# Swapping side chains on a nanobody against ribosomal protein bL12

The starting design was a 120-residue nanobody that set its CDR2 and CDR3 loops against a mostly helical patch of bL12, a large ribosomal subunit protein from Rickettsia felis. Every structure and every effect on binding here came from computational prediction, with nothing measured.

Target: MADLAKIEEQLSSLTLMQAAELVKMLEEKWGVSAAAPVAVAAAGAAAPAAEAAAEKTEFEIVLMAAGDKKVEVIKVVKDITGLGLIEAKKLVDEAPKPMKSNVKKAEAEEIKGKLEAAGAKVELK

Starting nanobody: ELQLVESGGGLVQAGGSLTVSCAASGRTISNYILGWSRQAPGKERELVAGIFDVDWIDYADTVKGRFTISRDNAKNTLYLQMNSLKPEDTAMYYCAALGAYSSSSEFQYWGQGTQVTVSG

Backbone model:
Amino acid sequence: MADLAKIEEQLSSLTLMQAAELVKMLEEKWGVSAAAPVAVAAAGAAAPAAEAAAEKTEFEIVLMAAGDKKVEVIKVVKDITGLGLIEAKKLVDEAPKPMKSNVKKAEAEEIKGKLEAAGAKVELK
Amino acid sequence: ELQLVESGGGLVQAGGSLTVSCAASGRTISNYILGWSRQAPGKERELVAGIFDVDWIDYADTVKGRFTISRDNAKNTLYLQMNSLKPEDTAMYYCAALGAYSSSSEFQYWGQGTQVTVSG
Repeated sequence: MADLAKIEEQLSSLTLMQAAELVKMLEEKWGVSAAAPVAVAAAGAAAPAAEAAAEKTEFEIVLMAAGDKKVEVIKVVKDITGLGLIEAKKLVDEAPKPMKSNVKKAEAEEIKGKLEAAGAKVELK
Repeated sequence: ELQLVESGGGLVQAGGSLTVSCAASGRTISNYILGWSRQAPGKERELVAGIFDVDWIDYADTVKGRFTISRDNAKNTLYLQMNSLKPEDTAMYYCAALGAYSSSSEFQYWGQGTQVTVSG
């Protein structure tokens, strides 16, 4: 069985370019990269996958429902939108309702995560 | 039924300070968003400050830095500390409450108001 400590040492000595090349070699040898579809666009350039042609770069965050912890959702909405106390509650009470637009994917996913952690249902459109 | 009664209004000179209070009865205020609104003669009612808890307080720009809203759930009371008062702060000041978990988006309960008059 391979000595994991030795393997870890060798891997730690690699440059970023060498690590990327090793990953590519292992994918070819093991035939498992097709089963790990998580953005295997190792080409490092454009995302040529078919879904990339339709992929959005900015999103609209739509609050669909507040769930059981309405007050927690209202607090998160207030923090994200900068609305006043009553305006934030009104937005939540009027769900489904857009709450923020033109949000980058990474930020939109973070905001969605915060709202869902508070119990809300959220869609990115 | 939640009842709200304001007190502490009066006449004060410009630059002075005044604290108005709102005593609540019938229900505890812990699950309510509370606020102070004011209405000057000939003007529309204006929300001055709102509070749910220490992390959720809003002020109108016209009073920011001068007024402080607070609540004491144990005494079932809402306060507004008004400092550096100006003649334009003269108005009837109303206490208001909105159930935090209600479906309403407007204040549901209102007091009768307390008059604050700033001279000078």

Numbering runs sequentially along each chain, without an antibody scheme.

The target patch mixed hydrophobic residues (Val71, Ile74, Leu85, Ile86) with lysines. From CDR2, Trp56 lay against the target's Ile74, Lys75, Lys78 and Leu85, while Asp53 and Asp58 formed salt bridges with Lys75 and Lys78, respectively. From CDR3, Leu98 rested on the target's Lys89, Phe107 met its Ile86, and the loop backbone hydrogen-bonded to its Lys70 and Lys89.

Each mutant was compared with the parent sequence, meaning the best design up to that point.

## W56D

This mutant was about as good a predicted binder as the parent sequence, so Trp56 stayed. Aspartate removed a large ring from the interface and offered a negative charge near the target's lysines. The complex could not be modelled reliably, so whether one offset the other was unclear.

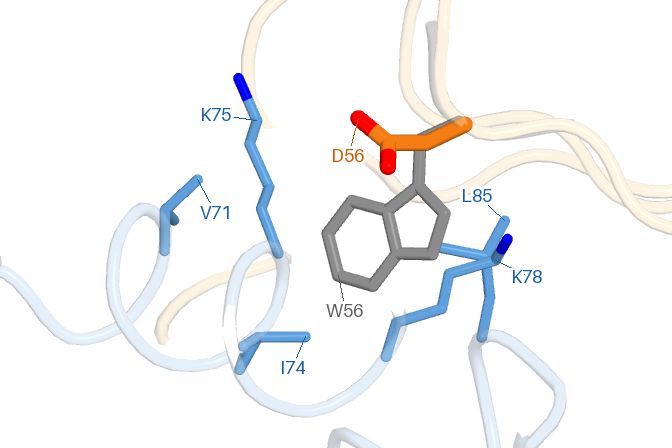
W56D beside target Ile74, Lys75, Lys78 and Leu85, with the old side chain gray, the new one orange and target residues blue. Throughout, dashed lines are the polar contacts of just the one model drawn; only those that persist from model to model count as bonds in the text.

## S104G

Predicted binding was essentially unchanged, and the swap was dropped. The binder's Ser104 had hydrogen-bonded to target Lys89 through its backbone. Glycine kept that bond, which needs no side chain, and added one to target Asp93 without evident benefit.

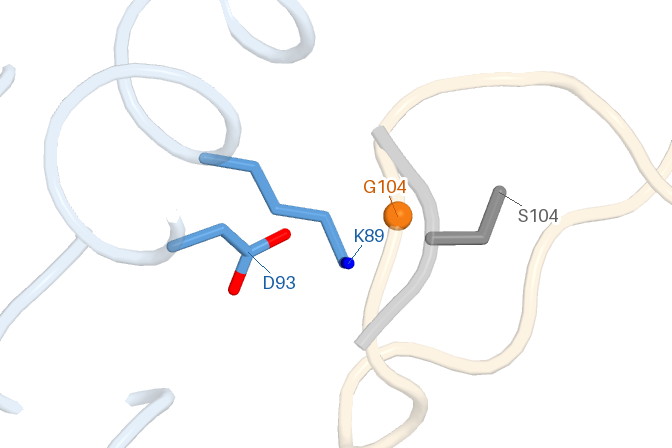
S104G with target Lys89 and Asp93.

## I51R

Arginine made a slightly poorer predicted binder and was not kept. The binder's Ile51, in CDR2, had only grazed target Leu85. An added positive charge may be unwelcome near so many lysines, but no dependable model of the complex was available to support that.

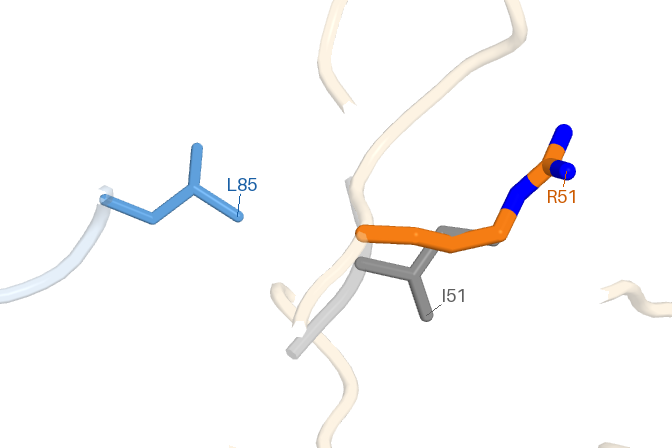
I51R with target Leu85.

## W56F

This mutant was a better predicted binder and became the parent sequence. Phe56 met the same target residues as tryptophan had: Ile74, Lys75, Lys78 and Leu85. Elsewhere, the binder's Asp58 now leaned on target Lys78, and its Tyr101 gained a backbone hydrogen bond to target Lys70. The smaller ring may have let the loops settle more comfortably while still covering the hydrophobic surface.

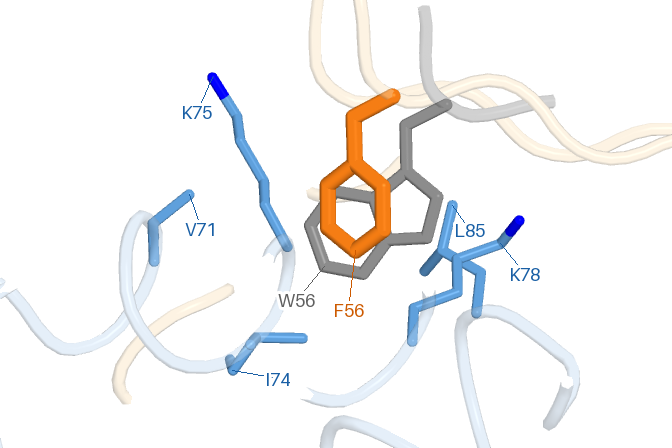
W56F among target Val71, Ile74, Lys75, Lys78 and Leu85.

## F56L and A100L

Together these swaps gave a better predicted binder, and both were carried forward. Leu56 held on to target Ile74, Lys75 and Leu85 but let go of Lys78. In CDR3, Ala100 had only skimmed the target, whereas Leu100 made a backbone hydrogen bond to its Lys70.

The binder also gained a salt bridge from Asp55 to target Lys75 and contact between Ile33 and target Ile86. Its Tyr101 and Ser102 lost their bonds to target Lys70, and Tyr101 left target Val71. With both swaps arriving at once, neither could be credited alone.

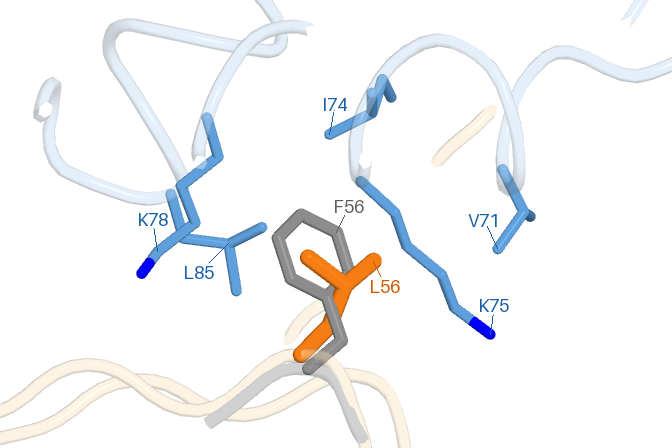
F56L among target Val71, Ile74, Lys75, Lys78 and Leu85.

## L100I

Isoleucine yielded a slightly better predicted binder, which took over as the parent sequence. Ile100 kept the backbone bond to target Lys70 and added packing against target Val71 and Ile74, although the binder's Leu98 lost touch with target Ile86. Isoleucine branches closer to the backbone than leucine, which may have placed its bulk nearer that hydrophobic pair.

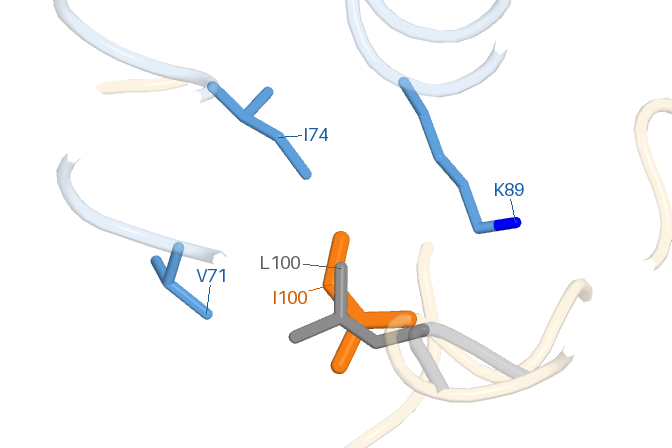
L100I with target Val71, Ile74 and Lys89.

## D58Q and I100W

The result was a far poorer predicted binder, and both swaps were discarded. Gln58 preserved aspartate's contacts with target Lys78, Gly84 and Leu85. Trp100 spread across target Lys70, Val71, Ile74 and Lys89, and its backbone bond moved from Lys70 to Lys89.

The nanobody shifted, and its Asp53 and Asp55 both lost their salt bridges to target Lys75. The bulky tryptophan plausibly forced that move, though the pairing left the cause uncertain.

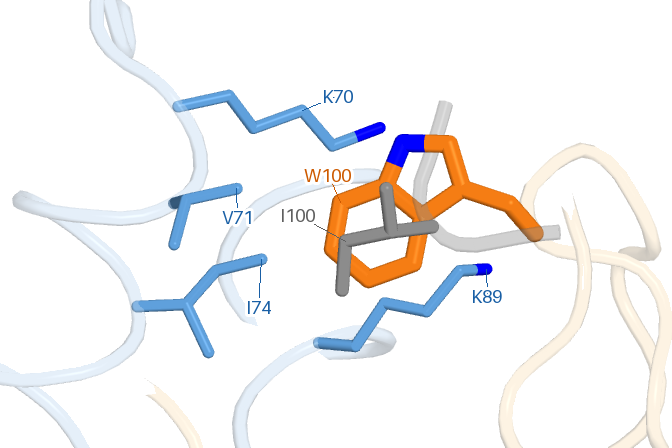
I100W with target Lys70, Val71, Ile74 and Lys89.

## V54P and I100L

As a predicted binder, this mutant was level with the parent sequence, which stayed in place. Neither valine nor proline at CDR2 position 54 made lasting contact with the target. Leu100 retained the bond to target Lys70 and contact with Val71 but lost Ile74, a difference that did not register in this pairing.

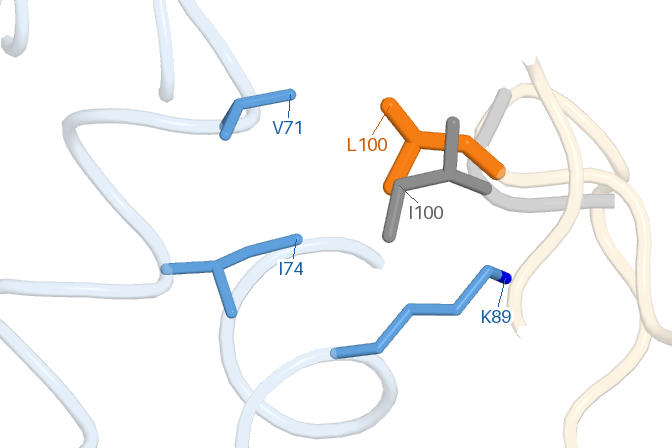
I100L with target Val71, Ile74 and Lys89.

## I57Q and L98G

This pair produced a much poorer predicted binder and was set aside. Gln57 kept the backbone hydrogen bond that Ile57 had made to target Lys78, but Gly98 lost leucine's packing against target Lys89. The binder's Asp55 also lost its salt bridge, while its Tyr101 and Ser102 regained contacts with target Val71 and Lys70, respectively.

Glycine may have uncovered the lysine's hydrocarbon stem and loosened CDR3, although a cost from Gln57 could not be excluded.

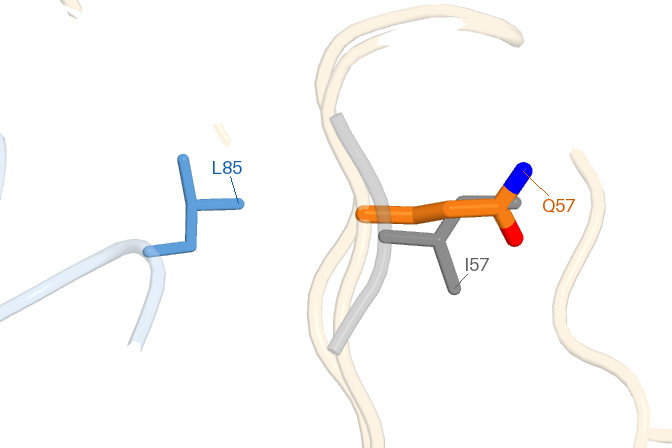
I57Q with target Leu85.

## G50Y

Tyrosine made the nanobody a poorer predicted binder, so Gly50 remained. Sitting at the base of CDR2, glycine had hardly reached target Leu85. Tyrosine pressed against both Leu85 and Ile86, but the binder's Leu56 lost contact with target Ile74. The ring may have crowded a region that already fitted closely.

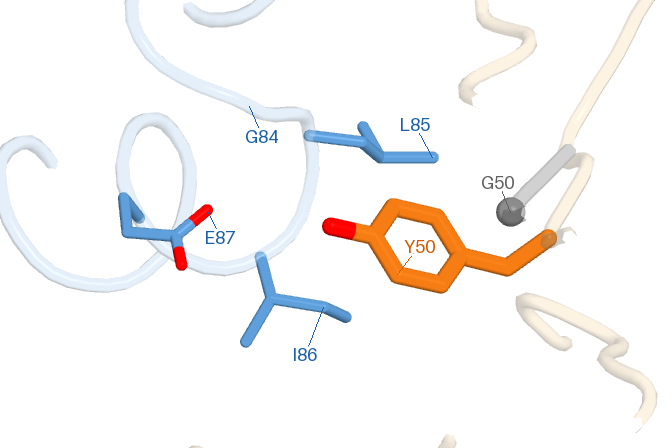
G50Y with target Gly84, Leu85, Ile86 and Glu87.

## D58S

The mutant was neither a better nor a poorer predicted binder, and Asp58 was retained. Serine still touched target Gly84 and hydrogen-bonded to the backbone of Leu85. It gave up packing against target Lys78 and Leu85, but also removed a negative charge from beside target Glu87. Those effects may have cancelled.

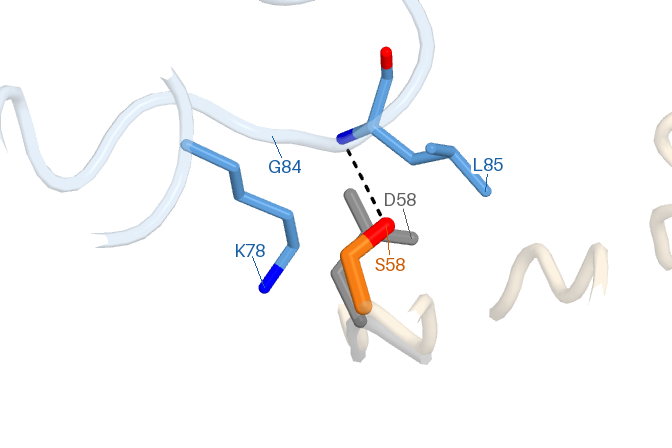
D58S with target Lys78, Gly84 and Leu85.

## Y101F

Removing this CDR3 hydroxyl left a slightly poorer predicted binder, and the parent sequence stood. Like tyrosine, Phe101 lay against target Lys70, but it also engaged target Gly31, Val32 and Ser33, with backbone hydrogen bonds to the first and last. The binder's CDR1 picked up contacts along the same stretch. These additions did not explain the small decline.

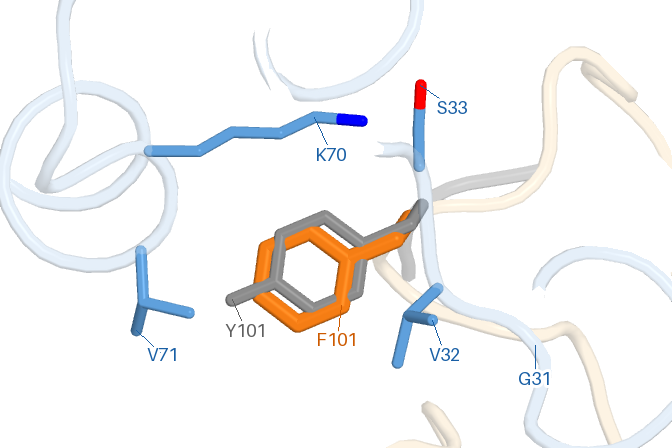
Y101F with target Gly31, Val32, Ser33, Lys70 and Val71, the old binder overlaid on the new pose.

## G99S and I100L

A poorer predicted binder came from these neighbouring CDR3 swaps, and neither was adopted. Ser99, like glycine, only brushed target Lys89. Leu100 kept its bond to target Lys70 but rested on Lys89 instead of Val71 and Ile74. Since leucine had made little difference earlier, serine may have added to the cost by restricting the loop's shape.

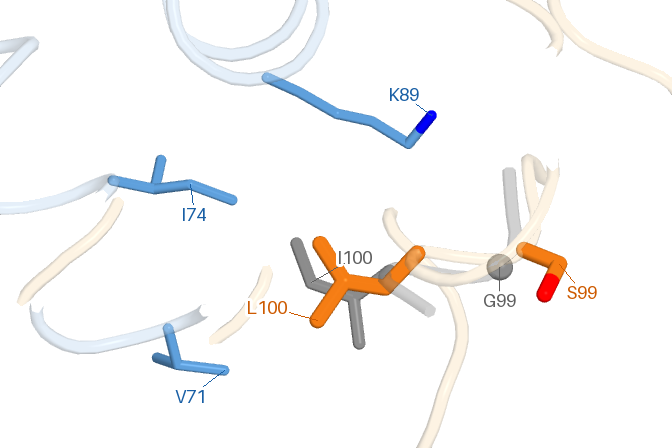
G99S and I100L with target Val71, Ile74 and Lys89.

## S105L

This mutant was a comparable predicted binder, so Ser105 stayed. Leucine kept serine's contact with target Lys90 and extended to Glu94. In CDR2, however, Asp55 lost its salt bridge to target Lys75, and Leu56 traded target Ile74 for Lys78. The gains and losses apparently balanced.

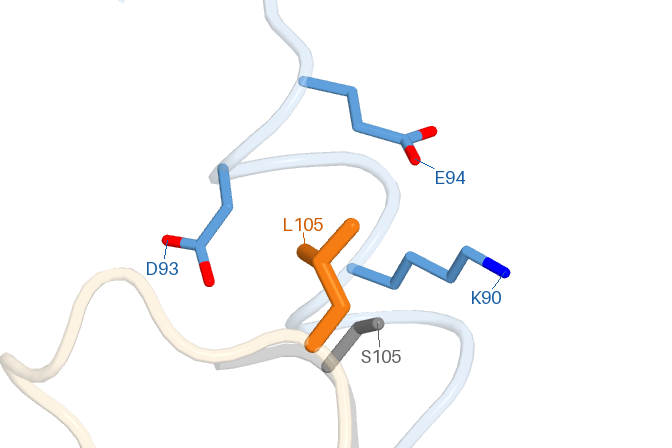
S105L with target Lys90, Asp93 and Glu94.

## The final design: W56L and A100I

The best design was the L100I mutant, which differed from the start by W56L and A100I. It was a far better predicted binder than the starting nanobody, though its modelled interface was only moderately certain.

Final nanobody: ELQLVESGGGLVQAGGSLTVSCAASGRTISNYILGWSRQAPGKERELVAGIFDVDLIDYADTVKGRFTISRDNAKNTLYLQMNSLKPEDTAMYYCAALGIYSSSSEFQYWGQGTQVTVSG

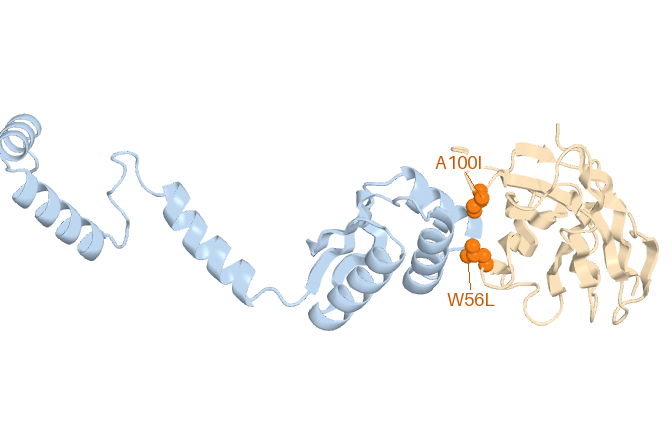
The final complex, with the target pale blue, the binder pale orange and the side chains changed by W56L and A100I as orange spheres.

## What bL12 wants from a binder

The predictions favored medium-sized hydrophobic side chains on the target's exposed hydrophobic patch: leucine at binder position 56 against Ile74 and Leu85, and isoleucine at 100 against Val71 and Ile74. The binder's Ile33, Phe52 and Phe107 completed that cover.

Around it, the favored design met the target's lysines with Asp53 and Asp55 at Lys75, Leu98 along Lys89, and backbone hydrogen bonds to Lys70, Lys78 and Lys89. Binder position 58 accepted aspartate or serine, both of which bonded to the backbone of target Leu85.

The predictions disfavored tyrosine at binder position 50 and, mildly, arginine at 51 and phenylalanine at 101. Tryptophan at 100, glycine at 98 and serine at 99 also looked worth avoiding, though each appeared only alongside another swap. Extra contacts alone did not reliably improve predicted binding, especially when existing ones were displaced.